Scientist: How does a helix grip a surface of loops where tyrosines and histidines lie among charged side chains? Our target is a leucine-rich repeat domain-containing protein from Lentisphaerota.

Its sequence: MRQEMFNGSLETIDLSHKNLKALNGCPESVEGDFLCNSNSLINLKGNPRNIKGNFYCHRNRLTSLEGAPEKVGRVFHCDHNQLTSLEGSPRIIGGDFYCSKNELISLNGSPKEVGGNFICWGNYRNFSENEIRAICKVKGKIIT

The starting 79-residue minibinder: RRRRLGRGSEEDEEELEELRKRLDRLMRRADDLAHEGNPKAEEVAKILHKAIRVASEDDVDLDEFEEALDELEAALDAA

Backbone model:
């Protein structure tokens, strides 16, 4: 039933800029991109569990990434939130990982694999490249 | 002309929000470029990160932000 409402392997779901406080009724799988950025979300509960495209959740009020899918096929963008650690992050991110402009003091919960760049400037602590590569396999560059 | 910051007036706040929406769209184009393996992807990524840094200042300069987005869009168009 939900699959009939979510049609097509290339379909993007755009819930950005809608003043949302919670996610509701999202399909379990998204073949395209999932955008929930620029809302007032405090966590990612209710989001799709499988996203093959980009996952944008930046500019919310996230204090953790609880509810995030285990794998994101392309970019995972969680800039401009209130994260103090990376608990709940996807384990595997196929593209770039953006976690800049948060309140990070710890990389606990970091993804295990990032297929692109790892971008984490503007937090409460300056994380070194060596520190990040010790916990995450980053195929691209680390930008701090 | 006085520097315009992205806060303080309703007009400036609306312009800032429109520039942020523009950045969101250009980020998607940059992501698609990288996903396709385009040889310009690294160059575009550098320009994208610059635009994001400009947009992330506490008192964002609207003219500087728009100029950064113009540069990013030009790089995307040339790719």
């Amino acid at each position: 039933m939900r699959q009939e409402m979510f049609n097509g392997s290339l379909e993007t779901i755009d819930l950005s800029h809608k003043n949302l406080k919670a996610l509701n009724g999202c399909p379990e799988s998204v073949e395209g991109d999932f955008l929930c950025n620029s809302n007032s979300l405090i966590n990612l509960k209710g989001n799709p569990r499988n996203i093959k495209g980009n996952f944008y959740c930046h500019r919310n009020r996230l204090t953790s990434l609880e509810g995030a899918p285990e794998k994101v096929g392309r970019v995972f963008h969680c800039d401009h939130n209130q994260l103090t650690s990376l608990e709940g992050s996807p384990r595997i991110i196929g593209g770039d990982f953006y976690c800049s402009k948060n309140e990070l003091i710890s990389l606990n919960g970091s993804p295990k694999e990032v297929g692109g760049n790892f971008i984490c400037w503007g937090n409460y602590r300056n994380f070194s490249e060596n520190e990040i590569r010790a916990i995450c396999k980053v195929k691209g560059k680390i930008i701090t | 002309r006085r520097r315009r910051l992205g806060r303080g007036s309703e007009e400036d706040e609306e312009e800032l929000e429109e520039l942020r929406k523009r950045l969101d769209r250009l980020m998607r184009r940059a992501d698609d470029l990288a996903h396709e393996g385009n040889p310009k992807a690294e160059e575009v990524a550098k320009i994208l990160h610059k635009a994001i840094r400009v947009a992330s200042e506490d008192d964002v300069d609207l003219d500087e932000f728009e100029e950064a987005l113009d540069e990013l869009e030009a790089a995307l168009d040339a790719a």

Colleague: It needs to match both shape and polarity. All structures and outcomes here are computed predictions, not measurements. Each mutant is compared with the template, the best design so far. Mutations are always in the binder.

Scientist: How does D31→Y/H35→E, in helix 1, affect recognition?

Colleague: Predicted recognition suffers badly. D31 hydrogen-bonds to target Y56, and H35 rests against target R74. The mutant has no reliable placement, so neither mutation can be singled out.

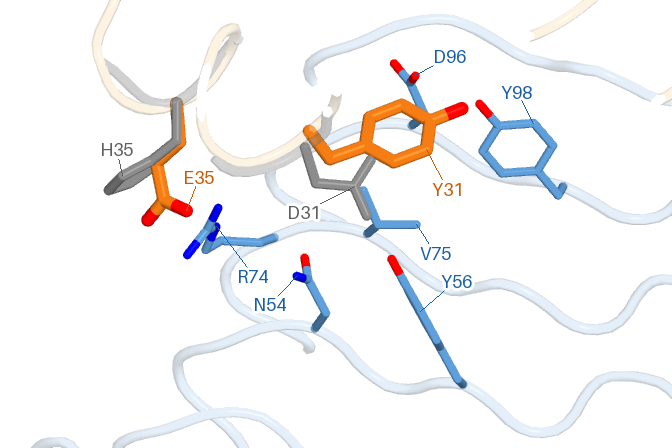
D31→Y/H35→E overlaid on the template pose near target Y56 and R74, with old side chains gray, new ones orange and target residues blue. These views use one predicted model apiece and draw its polar contacts as dashes; the description keeps to bonds found in a majority of the models.

Scientist: Would M27→K, also in helix 1, be a step backward?

Colleague: Yes, modelled binding worsens sharply, with no dependable pose. Methionine lies against target H77, and lysine probably brings a charge where a neutral surface is needed.

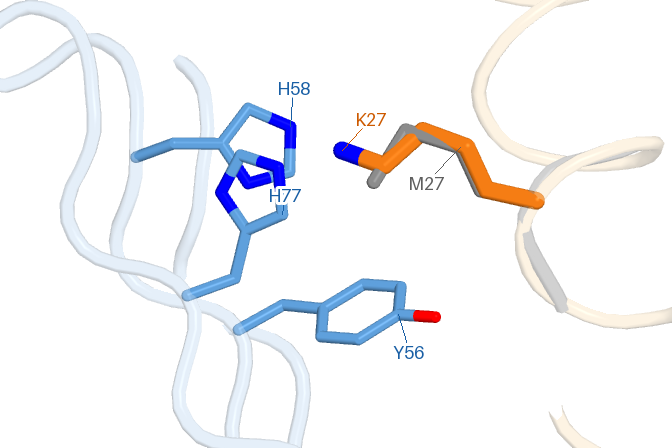
M27→K overlaid on the template pose near target Y56, H58 and H77.

Scientist: Might D31→H bind more poorly?

Colleague: No, it is expected to bind far better. Histidine keeps the hydrogen bond to target Y56, adds one to Y98 and lies against both rings, which may explain the gain. Binder H35 and S56 also gain hydrogen bonds to target R74 and H80, respectively. This becomes the template.

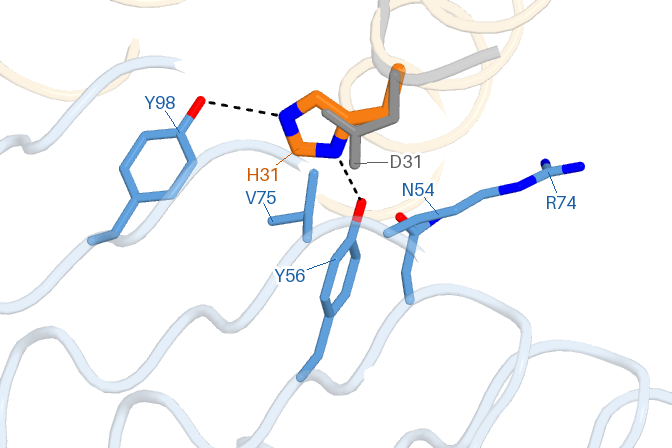
D31→H with target Y56, V75 and Y98.

Scientist: Assume R20→E/M27→N/R28→H enters helix 1. Is binding predicted to drop?

Colleague: Yes, steeply, and no convincing complex forms. In the template, R20 touches target R59, M27 covers target Y56 and H77, and R28 forms a salt bridge with target D33. Shorter replacements may leave those surfaces unmatched.

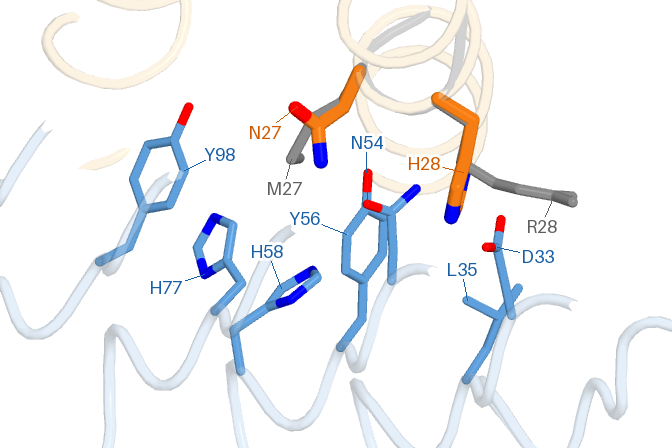
M27→N/R28→H overlaid on the template pose near target D33, Y56 and H77.

Scientist: What does D24→N/R28→K do to recognition?

Colleague: It suffers greatly in the prediction, leaving the pose uncertain. D24, in helix 1, hydrogen-bonds to target H17, N37 and H58. Asparagine removes its charge and swaps an acceptor for a donor, which could upset that network, though K28 may contribute.

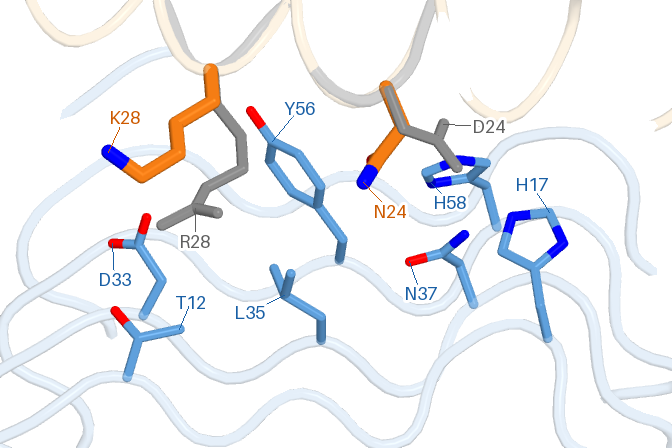
D24→N/R28→K overlaid on the template pose near target H17, D33, N37 and H58.

Scientist: Is D32→E/L48→Y a step backward?

Colleague: Yes, a large predicted one, without a trustworthy pose. D32 in helix 1 pairs with target R74, while L48 in helix 2 only grazes target Y98. Either a longer acid or a bulky ring might disturb the fit.

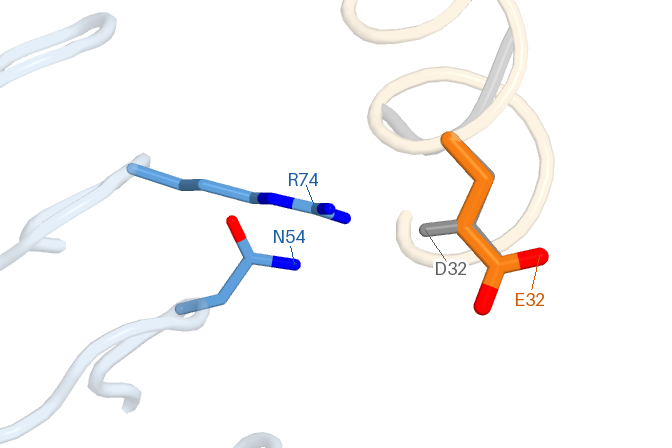
D32→E overlaid on the template pose near target N54 and R74.

Scientist: Should we expect poorer binding from D24→N/R28→T?

Colleague: Yes, much poorer binding is expected, with no settled placement. The charge at binder position 24 is again missing, and threonine cannot reproduce arginine's salt bridge to target D33. Their effects cannot be separated here.

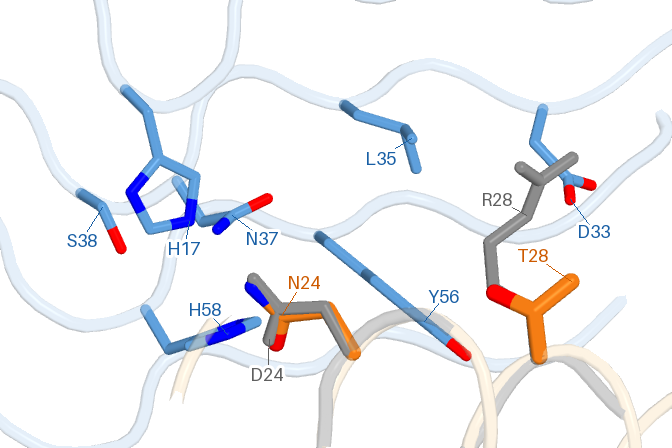
D24→N/R28→T overlaid on the template pose near target H17, D33, N37 and H58.

Scientist: Suppose we introduce D24→S/H49→M/S56→F. Does predicted binding drop?

Colleague: Yes, heavily, and the pose is unresolved. Serine shortens the reach at position 24. In helix 2, H49 hydrogen-bonds to target Y98 and S56 to target H80, roles that methionine and phenylalanine are ill suited to fill.

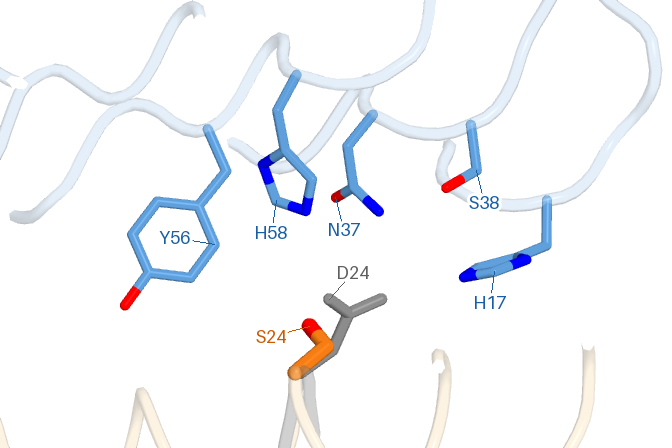
D24→S overlaid on the template pose near target H17, N37 and H58.

Scientist: Can you help me understand recognition with R20→L/H31→E?

Colleague: Predicted recognition improves. Leucine still touches target R59 but removes a neighbouring positive charge. E31 keeps the hydrogen bond to target Y56 and trades the one to Y98 for H77, although binder H35 loses its bond to target R74. Reduced repulsion or glutamate's reach could explain the gain, and both mutations join the template.

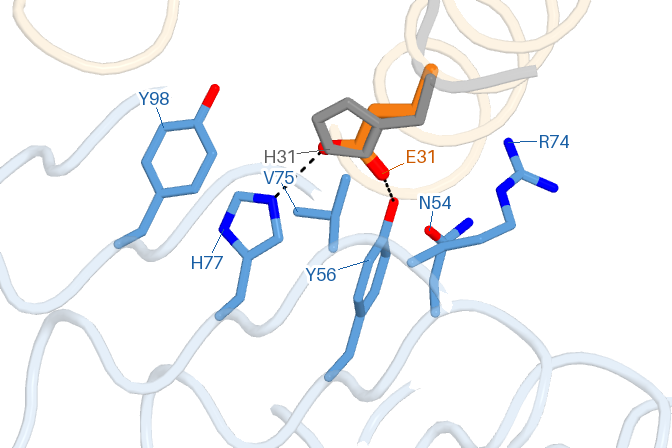
H31→E with target Y56, R74, H77 and Y98.

Scientist: Would R28→W set the binder back?

Colleague: Yes, modelled binding worsens greatly. Tryptophan touches target T12 and L35, but the salt bridge to target D33 becomes a hydrogen bond. Binder E31 also loses target Y56 and sits near the like-charged target D96. The large ring seems to disrupt the neighbouring contacts.

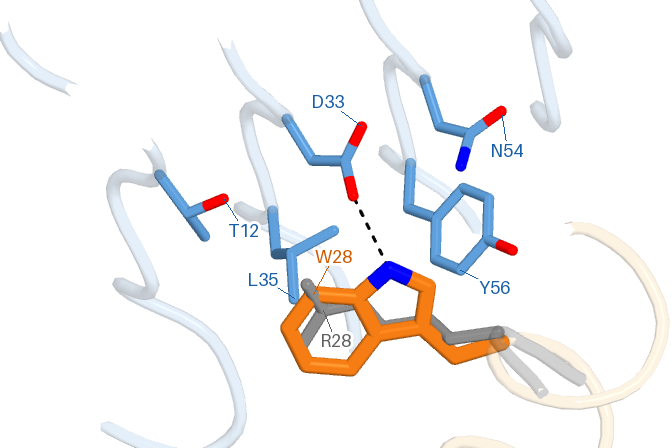
R28→W with target T12, D33, L35 and Y56.

Scientist: Might E31→M/L48→V bind less well?

Colleague: Yes, far poorer binding is expected, with no credible pose. Methionine cannot replace glutamate's hydrogen bonds to target Y56 and H77. That is a plausible cause, though V48 could also alter the binder's own packing.

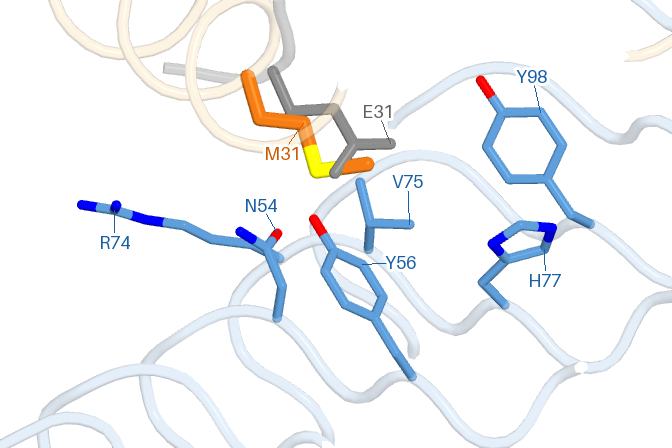
E31→M with target Y56, V75 and H77.

Scientist: Assume D24→E/E31→R/E42→Q. Is binding predicted to fall?

Colleague: Yes, a long way, and placement becomes unreliable. E24 keeps its charge but may overreach target H17, N37 and H58, while R31 reverses the charge beside target R74. E42, in helix 2, only brushes target K141, so it seems a less likely cause.

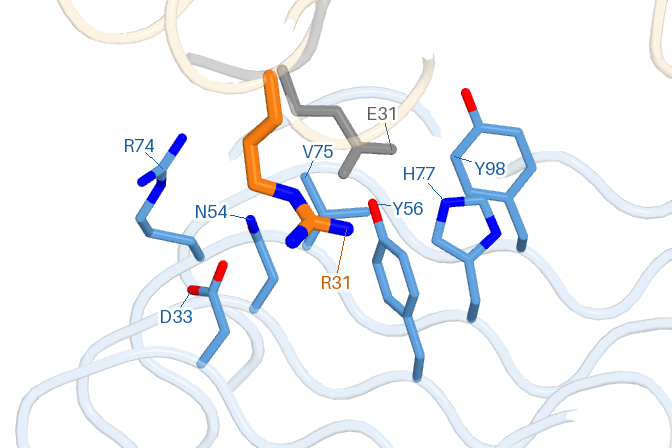
E31→R overlaid on the template pose near target Y56, R74 and H77.

Scientist: How does recognition respond to H49→L?

Colleague: It suffers severely in the model. Leucine loses histidine's hydrogen bond and packing with target Y98, and scarcely reaches target I143. The binder shifts, and its R28 and E31 lose hydrogen bonds to target Y56. H49 therefore appears to help position both helices.

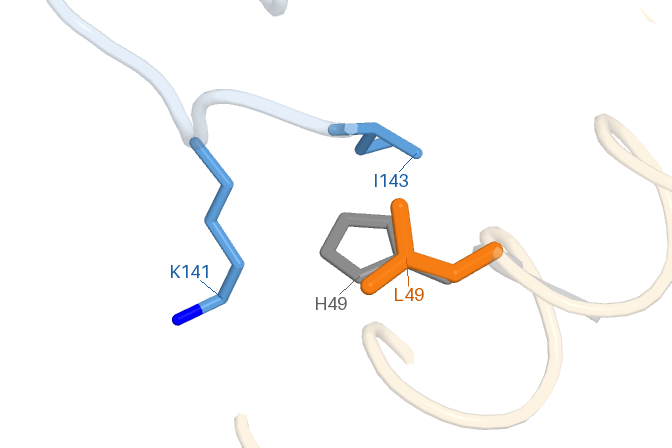
H49→L near target K141 and I143, with the old binder overlaid on the new pose.

Scientist: Would I52→L/D58→E be a step backward?

Colleague: No, the prediction is more like standing still. L52 in helix 2 rests on target Y98, which isoleucine only skims, while E58 in a loop loses aspartate's faint contact with target K101. The template stays unchanged.

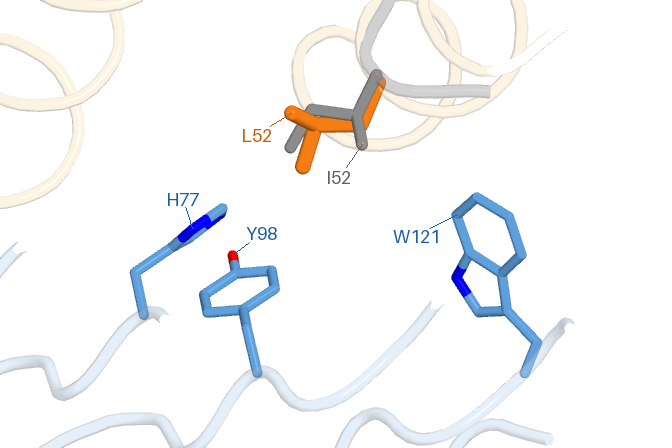
I52→L with target H77, Y98 and W121.

Scientist: Might K21→R/D24→N/D32→E bind more poorly?

Colleague: Yes, much poorer binding is expected, without a clear pose. Template K21 touches target H17, and D32 pairs with target R74. Both replacements preserve charge, so suspicion falls again on N24, although E32 also appears in an earlier losing mutant.

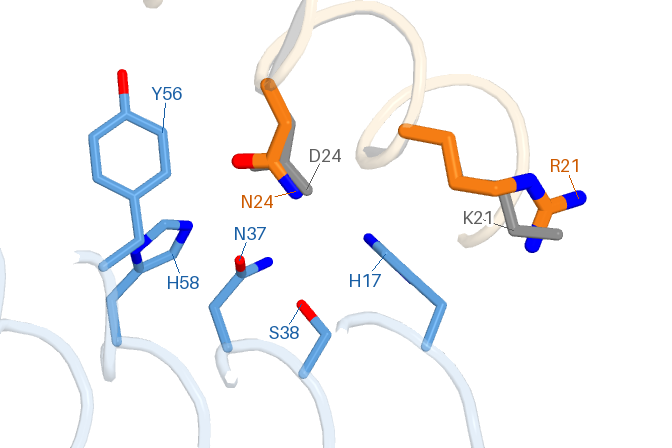
K21→R/D24→N overlaid on the template pose near target H17, N37 and H58.

Scientist: With K21→R/R28→A/S56→Q, is binding predicted to drop?

Colleague: No, it is predicted to rise. R21 adds a hydrogen bond to the backbone of target H17. Q56 exchanges serine's bond to target H80 for bonds to target D79, S100 and W121, probably through its longer reach. A28 gives up target D33 and L35 but keeps its backbone bond to target Y56. No mutation earns sole credit, and all three enter the template.

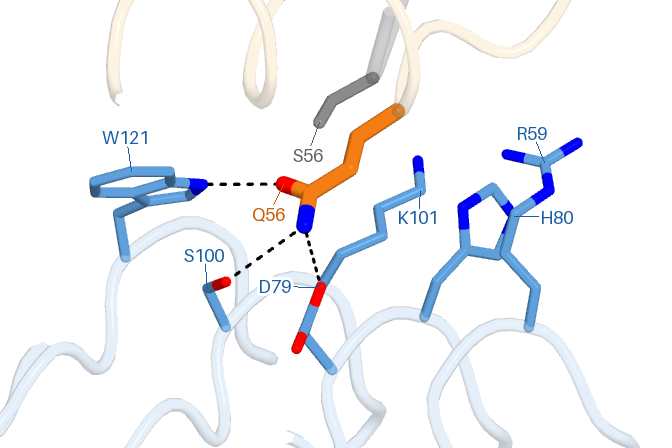
S56→Q with target D79, H80, S100, K101 and W121.

Scientist: Which design is best overall?

Colleague: That one, predicted to bind far better than the start. It carries R20→L/K21→R/R28→A/D31→E/S56→Q.

Its sequence: RRRRLGRGSEEDEEELEELLRRLDRLMARAEDLAHEGNPKAEEVAKILHKAIRVAQEDDVDLDEFEEALDELEAALDAA

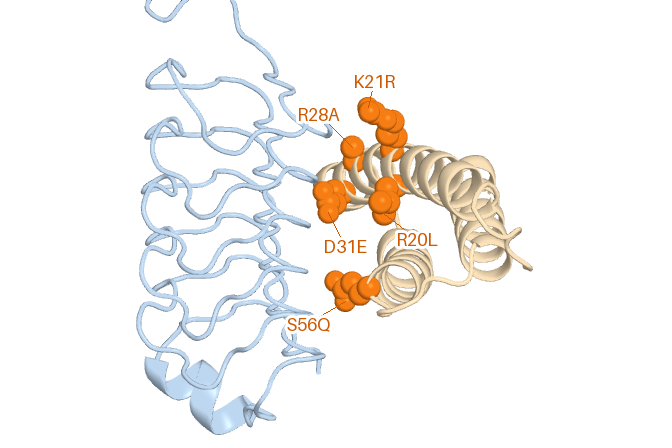
The final complex, with the target pale blue, the binder pale orange and side chains that differ from the start as orange spheres.

Scientist: So what does this target want from a binder?

Colleague: The predictions favor well-placed hydrogen bonds around its aromatic residues. Single mutations give the clearest evidence: neutral M27 against target H77, H49 against target Y98, and histidine over aspartate at binder position 31, beside target Y56. Glutamate also serves there, in combination with an uncharged L20 beside target R59.

Combined mutations suggest keeping the short acids, D24 for target H17, N37 and H58, and D32 for target R74. They also support R21 at target H17 and the long amide of Q56 near target D79, S100 and W121. In that company, the salt bridge from binder position 28 is dispensable.

On the binder, the predictions argue against lysine at 27, tryptophan at 28 and leucine at 49. They also counsel against replacing D24, since every mutant that does so fares far worse, although each carries other mutations too.